The target was an XRE family transcriptional regulator from Bacillota.

Target sequence: MIFDFGYRLRELRENKDLTQTQVAKRLNLSKTTISGYENNIKTPSLDVLVKLSILYGVSSDYILGLENRKLLQIDGLTMNQEEILKMILGEFRSMNKKAPAADK

Starting nanobody sequence: EVQLLESGGGEVQPGGSLRLSCAASGFTISNEWMSWYRQAPGKQREWVSEIVRGDYTFYAESVKGRFTISRDNAKNTLYLQMSSLRAEDTAVYYCAKESGGPYTKSKIHWGQGTLVTVKP

This is the structural model for those sequences.
């Protein structure tokens, strides 16, 4: 299975409303290098992968397609607030697995 | 409601130092994507620095080695320590917070700005 690494990077950049040039300047790389990653022409080094994960605020596993889950940063929440979030997420996931009522 | 209030601007001689503050309310500043921008008279607003999750920092080439972005999570405040100031650093400085990402389109919340004037 081939994961579209370049598309994943483009999506993350566009969600941040950054141009390829702006990303390149932040990472001290060329625009051509960023374009190469996003078009699957070049593979970033491990160092660059770490910088991309930091810049975009996602895990390196998400960038690599090894984790298809979206993640929330929960730093700063109390343990009670985390439990409430877990319960809410559980409810939404249960609702999403069920067919819409209109199909029954 | 997100609110950002900058302070610490003023007049300073070339080579001098200033520390800008951005008091945040309506959210917890820790691990948020926070930035400083500036707008000189007659110019477009330009990015200066940012601090992201894990307190990693990024700087525009024009300010590297002279400016330091940081935050104090206990005070819910973002800082920009400016040193070796030059005339070209004269601008209105804006604090900014990004929200809504990274898995969907993000939005930027802006502060009101604080004026920094570096006099000859």
């Amino acid at each position: 299975m081939i994961f579209d690494f370049g598309y994943r990077l483009r999506e993350l950049r566009e969600n941040k409303d950054l141009t390829q040039t702006q990303v390149a300047k932040r990472l001290n790389l060329s625009k051509t290098t960023i374009s190469g990653y996003e078009n699957n022409i070049k593979t970033p080094s491990l160092d660059v992968l770490v910088k991309l994960s930091i810049l975009y605020g996602v895990s390196s596993d998400y960038i690599l397609g090894l984790e298809n889950r979206k993640l929330l940063q929960i730093d700063g929440l109390t343990m009670n607030q985390e439990e409430i979030l877990k319960m809410i997420l559980g409810e939404f996931r249960s609702m999403n697995k069920k067919a819409p009522a209109a199909d029954k | 409601e997100v609110q950002l209030l900058e302070s610490g601007g003023g007049e300073v001689q070339p080579g001098g130092s200033l520390r800008l503050s951005c008091a945040a309310s309506g959210f917890t500043i820790s691990n948020e994507w926070m930035s400083w921008y500036r707008q000189a008279p007659g110019k477009q607003r330009e990015w200066v620095s940012e601090i992201v999750r894990g307190d990693y920092t990024f700087y525009a080439e024009s300010v590297k080695g002279r400016f330091t972005i940081s935050r104090d999570n206990a005070k819910n405040t973002l800082y920009l320590q400016m040193s070796s100031l030059r005339a070209e650093d004269t601008a209105v400085y804006y604090c900014a917070k990004e929200s809504g990402g990274p898995y969907t389109k993000s939005k930027i919340h802006w502060g009101q700005g604080t004026l920094v004037t570096v006099k000859p």

All structures and outcomes here were computed predictions, and none was measured in an experiment.

## Mutant 1: R53S

R53S, in the binder's CDR2, was predicted to be about neutral for binding. Arginine had hydrogen-bonded to the backbone of target G57 and rested against G57 and Q73, whereas serine only grazed Q73. Binder F58 also left target R26, while binder K105 gained contact with target D17. The arginine appeared dispensable, but the starting design remained the parent sequence.

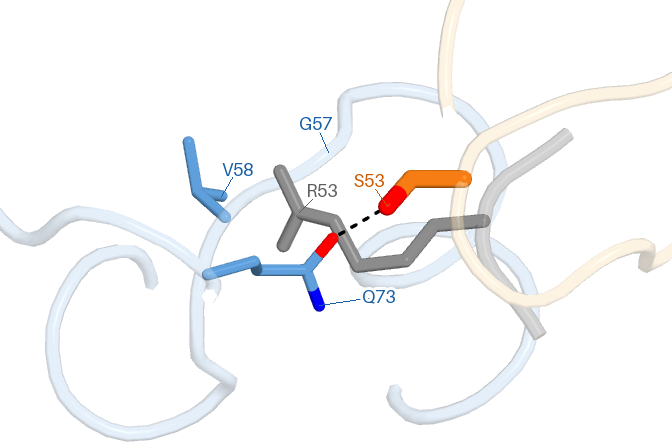
R53S, with the old side chain in gray, the new one in orange, and target G57, V58 and Q73 in blue. Here and below, any dashes link polar atoms that lie close in one sampled model; only those that persist from model to model count as bonds in the text.

## Mutant 2: Y103F and T104R

With Y103F and T104R in CDR3, the binder was expected to track the parent sequence closely. Phenylalanine kept the tyrosine's packing against target V58 and Y62, although the backbone hydrogen bond to target N15 disappeared. Position 104 only brushed N15 before and after. The ring at 103 probably mattered more than its hydroxyl. Neither swap was kept.

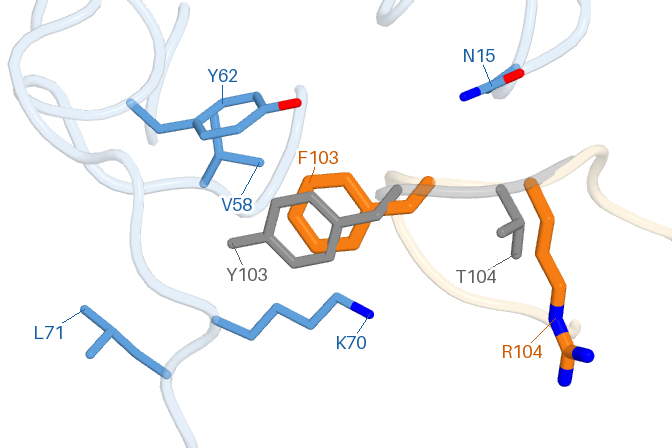
Y103F and T104R, with target N15, V58 and Y62.

## Mutant 3: S99P

For S99P in CDR3, the predicted call was worse binding. Serine had no stable contact with the target, and proline gained one with target K16. However, binder S106 lost its hydrogen bonding to target N15, and binder W33 came away from target L55. Proline restricts the backbone and may have shifted the loop at the expense of those contacts.

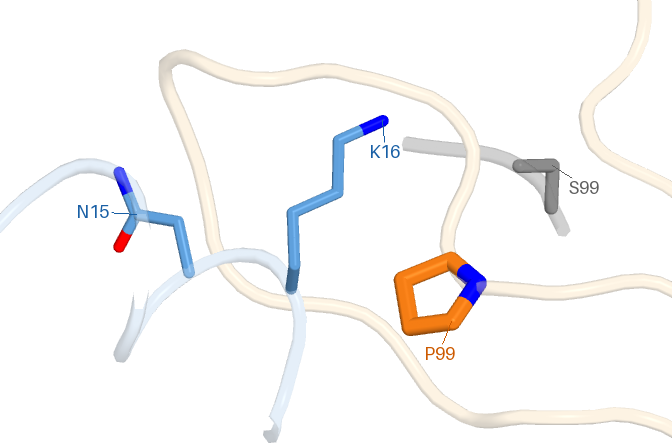
S99P, with target N15 and K16.

## Mutant 4: Y56M

Relative to the parent sequence, Y56M in CDR2 seemed to disfavor the modelled complex. The tyrosine had lain against I54 on a target helix. The mutant could not be placed reliably on the target, so its contacts were unknown. A flexible hydrophobic chain was apparently no substitute for the ring.

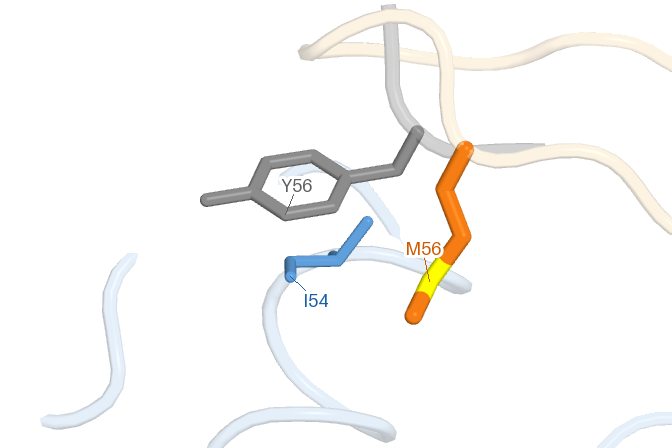
Y56M, with target I54.

## Mutant 5: Y56L and E98K

Y56L in CDR2 with E98K in CDR3 was predicted to be highly unfavorable for binding. In the parent sequence, Y56 touched target I54 and E98 formed a salt bridge with target K16. The mutant had no dependable binding mode. A lysine facing K16 could have been repelled, but this mutant did not separate the effects of the swaps.

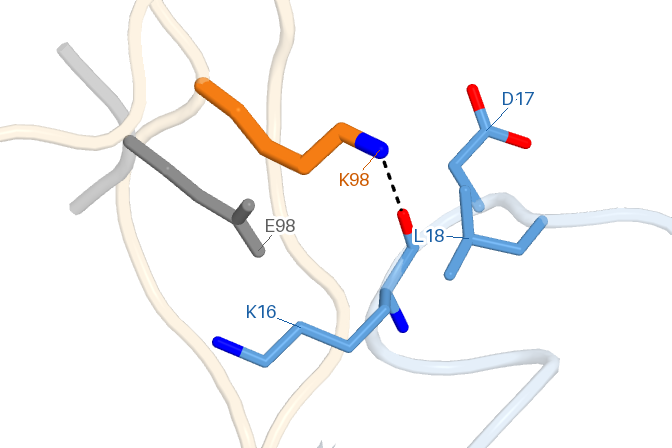
E98K, with target K16, D17 and L18.

## Mutant 6: Y56S

With Y56S included, the binder was expected to roughly match the parent sequence. Serine scarcely reached target I54, where tyrosine had packed. Around target R26, binder Y37 gained a hydrogen bond and binder F58 lost contact. A ring at 56 was therefore not essential in the model, perhaps because the interface could readjust around a small residue. The swap was not carried forward.

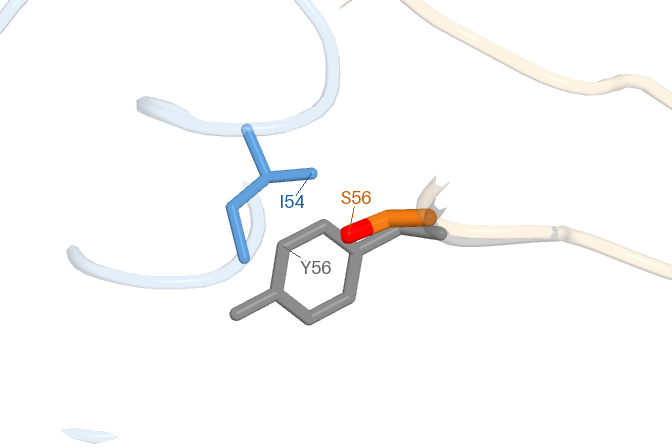
Y56S, with target I54.

## Mutant 7: Y56L

For Y56L alone, the computed call was much worse binding. Tyrosine's contact with target I54 gave way to a complex too uncertain to interpret. This swap was thus enough to produce a large drop without E98K. Since serine had been tolerated, leucine's branched shape may have been more disruptive than the loss of the ring, though no contacts confirmed this.

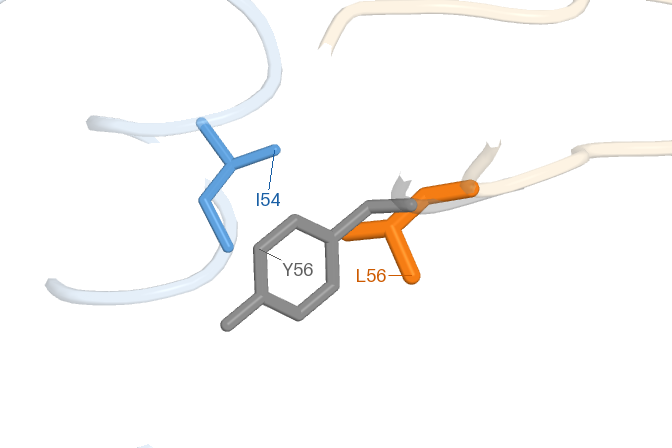
Y56L, with target I54.

## Mutant 8: W33E and Y103Q

Compared with the parent sequence, W33E in CDR1 and Y103Q in CDR3 appeared to hinder complex formation in the model. Tryptophan's packing against target K16 and L55 became a salt bridge to K16. Glutamine hydrogen-bonded to target Y62 but lost the tyrosine's packing against target V58 and Y62 and its backbone bond to target N15. Binder P102 gained contact with Y62. Together, the new interactions probably did not repay the lost aromatic surface.

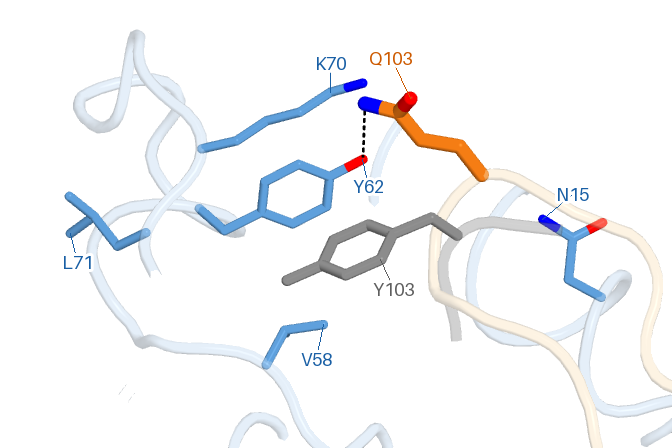
Y103Q, with target N15, V58 and Y62.

## Mutant 9: K105Y

K105Y in CDR3 was computed to be strongly unfavorable for binding. Lysine had donated a hydrogen bond to the backbone of target E14, and the tyrosine mutant found no convincing position on the target. A stiff, neutral ring may have been a poor replacement for a long, flexible amine beside this backbone carbonyl.

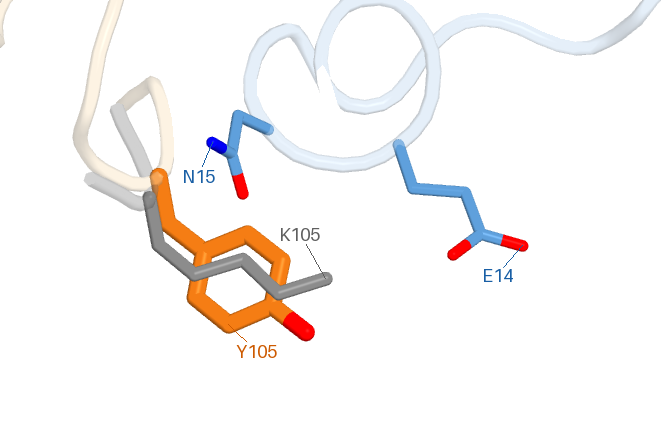
K105Y, with target E14 and N15.

## Mutant 10: F58W

As long as it carried F58W in CDR2, the binder was predicted to underperform the parent sequence. Tryptophan lay against target R26 and L55 just as phenylalanine had, so the contacts did not explain the decline. The larger ring may have fitted less comfortably against these helical residues.

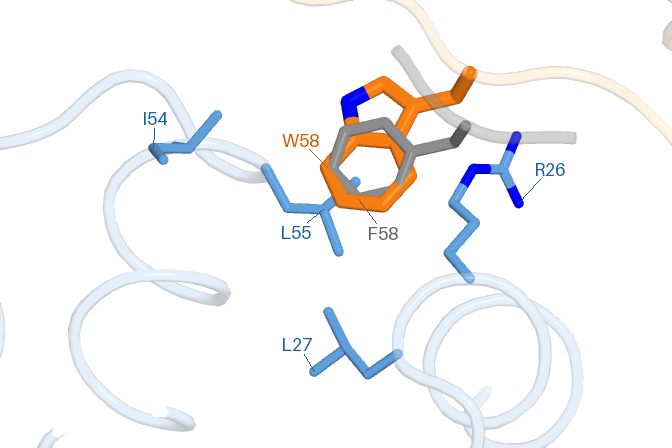
F58W, with target R26, L27, I54 and L55.

## Mutant 11: F58S

For F58S, the predicted call was far weaker binding. Serine removed the ring that had covered target R26 and L55, and the model no longer settled on a trustworthy complex. Taken with F58W, this suggested that binder position 58 needed a nonpolar group of about phenylalanine's size.

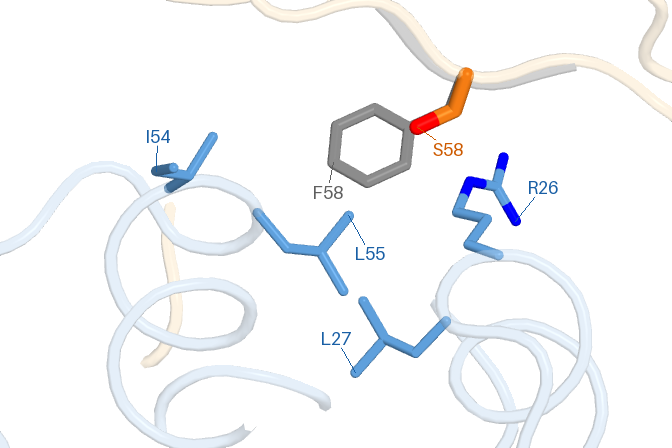
F58S laid onto the parent sequence's pose, with target R26, L27, I54 and L55.

## Mutant 12: E50Y and T104H

Relative to the parent sequence, E50Y in CDR2 with T104H in CDR3 seemed to disfavor the predicted complex severely. Glutamate had packed against target R26 and formed a salt bridge with it, while threonine had only skimmed target N15. The mutant's placement was unreliable. Loss of the charge pair was a plausible cause, but neither swap was tried alone.

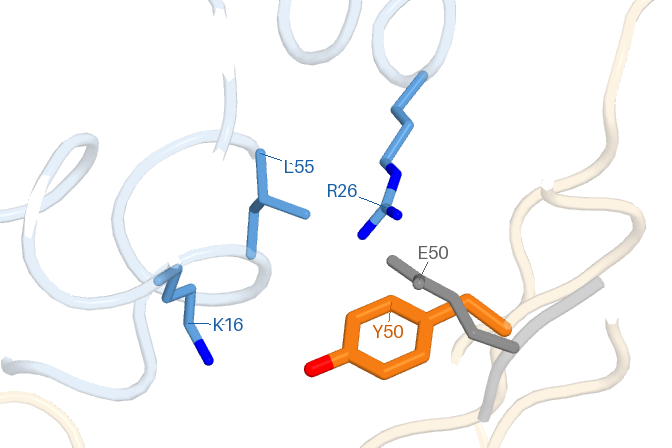
E50Y, with target K16, R26 and L55.

## Mutant 13: I108R

I108R in CDR3 was predicted to be favorable for binding. Isoleucine had made no lasting contact, whereas arginine hydrogen-bonded to the backbone of target K16. Its length and terminal hydrogen-bond donors probably let it reach a carbonyl where the target helix gave way to a loop. This mutant became the parent sequence.

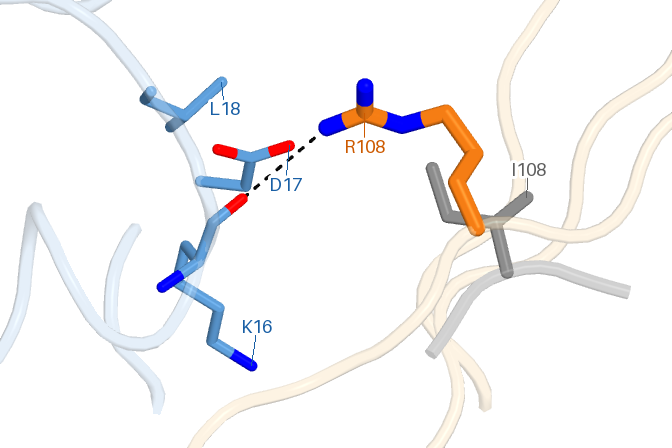
I108R, with target K16, D17 and L18.

## Mutant 14: K105N

With K105N included, the binder was expected to fall short of the new parent sequence. There, K105 formed a salt bridge with target D17, but the shorter, neutral asparagine held no contact. Binder P102 and S106 lost backbone hydrogen bonds to target N15, and binder Y103 left target V58. New packing of binder W47 against target K25, and of P102 against N15, apparently did not compensate. The lysine may have helped hold CDR3 in place.

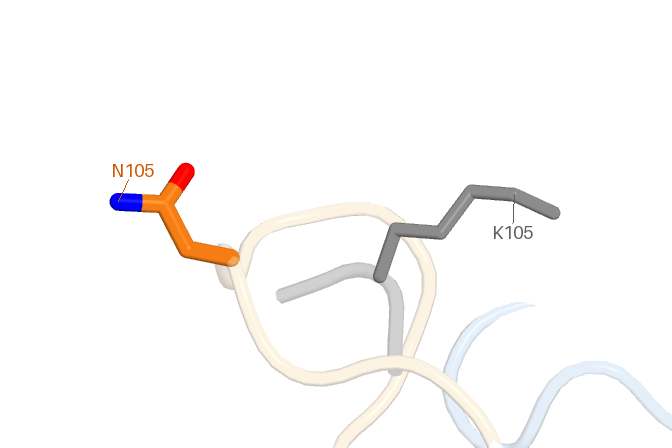
K105N, with the parent binder laid onto the mutant's pose and no target residue near enough to draw.

## Mutant 15: N31K and R53A

For N31K in CDR1 with R53A in CDR2, the computed call was worse binding. Position 31 had no persistent contact in either form. Alanine gave up the arginine's hydrogen bond to the backbone of target G57 and its contact with target Q73. R53S had tolerated similar losses in the starting design, so the contacts did not settle which swap was responsible.

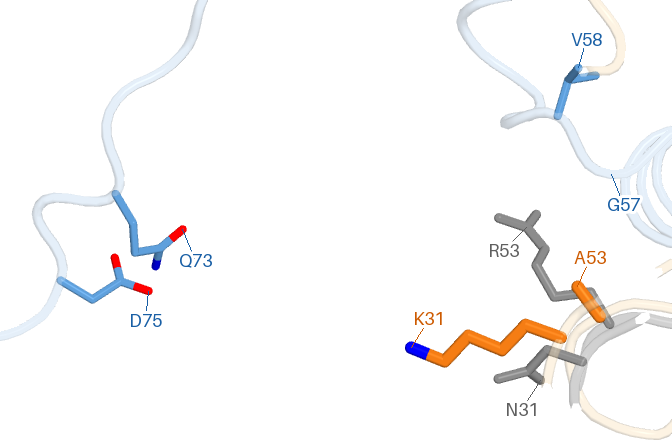
R53A and N31K, with target G57, V58, Q73 and D75.

## Mutant 16: Y56E

Against the parent sequence, Y56E seemed to make the modelled complex less favorable. Glutamate still lay against target I54, as tyrosine had. Holding a charge beside that nonpolar side chain may have carried a desolvation cost that the small, neutral serine had avoided.

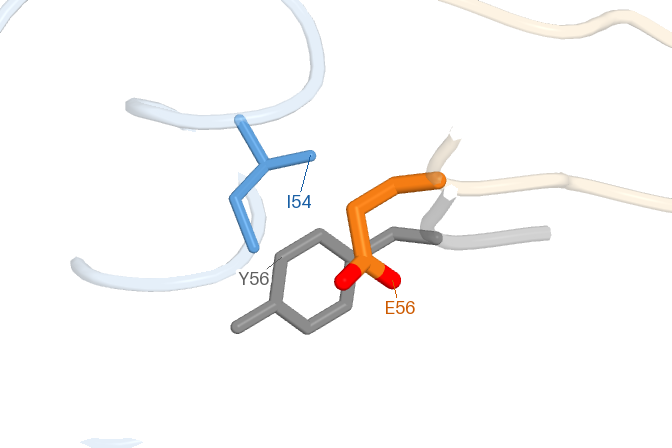
Y56E, with target I54.

## Mutant 17: E50D

E50D in CDR2 was computed to be favorable for binding. Aspartate kept the salt bridge to target R26 but no longer packed against it. Binder E98 gained its own salt bridge to R26, binder S99 met target K16, and binder R108 hydrogen-bonded to the backbone of target D17. Binder S106 lost a hydrogen bond to the backbone of target N15. The shorter acid may have let neighboring residues settle closer while preserving the charge pair. E50D joined I108R in the parent sequence.

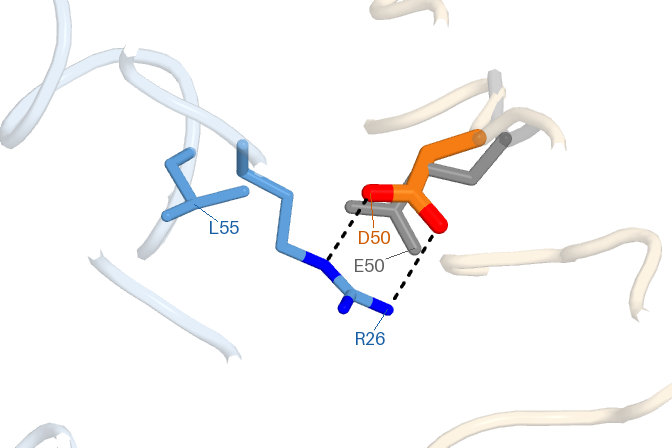
E50D, with target R26 and L55.

## Mutant 18: D50W

As long as D50W was present, the binder was predicted to trail the parent sequence by a wide margin. Tryptophan removed the acid that had paired with target R26, and no credible arrangement of the complex emerged. Lost charge, added bulk or both could have been responsible, consistent with the mutant containing E50Y.

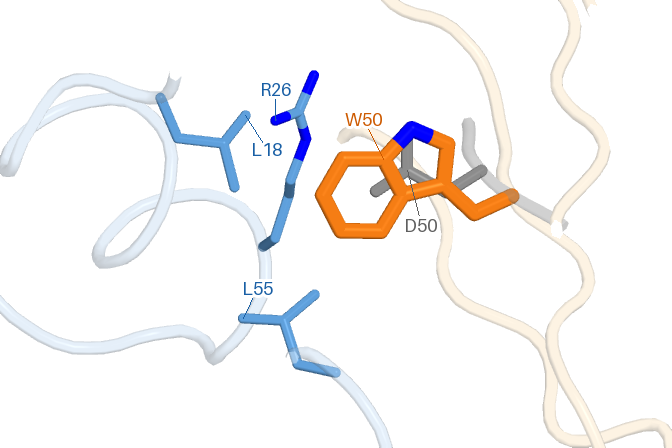
D50W, with target L18, R26 and L55.

## Mutant 19: E98Q and S99P

For E98Q with S99P in CDR3, the predicted call was better binding. Glutamine only grazed target R26, where glutamate had made a salt bridge. Proline kept serine's packing against target K16 and exchanged a hydrogen bond to the backbone of target N15 for one between its own backbone and K16. S99P alone had been unfavorable in the starting design, so its effect may have depended on E98Q, E50D or I108R. Neither swap could be credited separately, and both were kept.

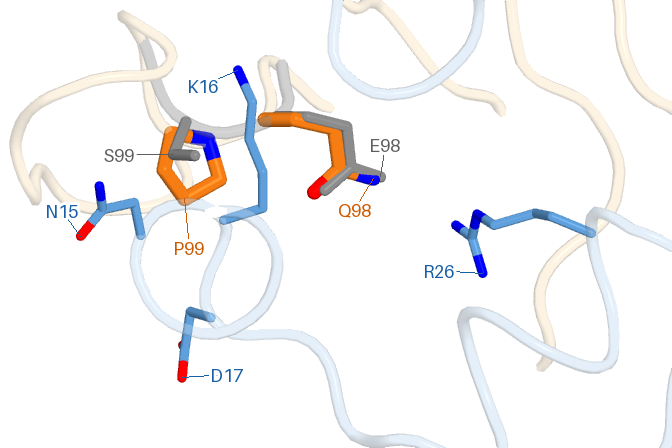
S99P and E98Q, with target N15, K16, D17 and R26.

## Final design

The best design carried E50D, E98Q, S99P and I108R. It was predicted to bind far better than the starting nanobody, and its interface was modelled with confidence.

Final sequence: EVQLLESGGGEVQPGGSLRLSCAASGFTISNEWMSWYRQAPGKQREWVSDIVRGDYTFYAESVKGRFTISRDNAKNTLYLQMSSLRAEDTAVYYCAKQPGGPYTKSKRHWGQGTLVTVKP

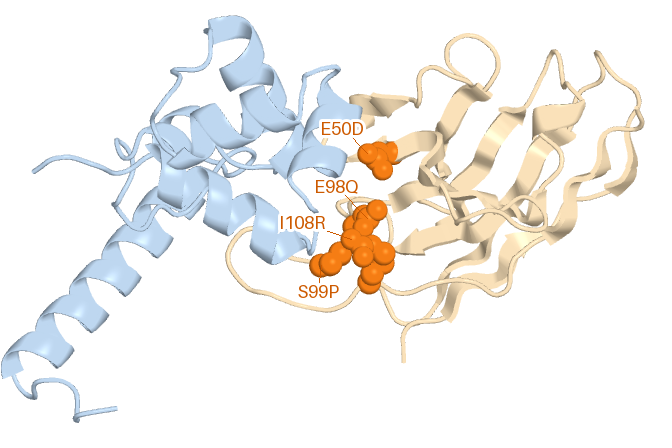
The whole final complex, with the target in pale blue, the binder in pale orange and the side chains that differ from the start as orange spheres.

## What the predictions favored

The predictions favored a short acid at binder position 50 to pair with target R26, supported by a hydrogen bond from framework Y37 and packing from framework W47. Nonpolar binder residues covered the nearby helical surface: W33 met target K16, L18 and L55, F58 met target I54 and L55, and V52 and Y56 met target I54.

In CDR3, they favored hydrogen bonding along target N15 to D17. Arginine suited binder position 108, where it reached the target backbone and paired with D17. Binder P99, alongside Q98, engaged K16, while the backbones of binder P102 and Y103 engaged N15. Lysine was preferred at 105, and an aromatic ring at 103 appeared to suit target V58 and Y62.

The predictions argued against a bulky aromatic at binder position 50, serine or tryptophan at 58, tyrosine or asparagine at 105, and making 33 and 103 polar and nonaromatic together. At binder position 56, they accepted tyrosine or serine but disfavored methionine, glutamate and especially leucine.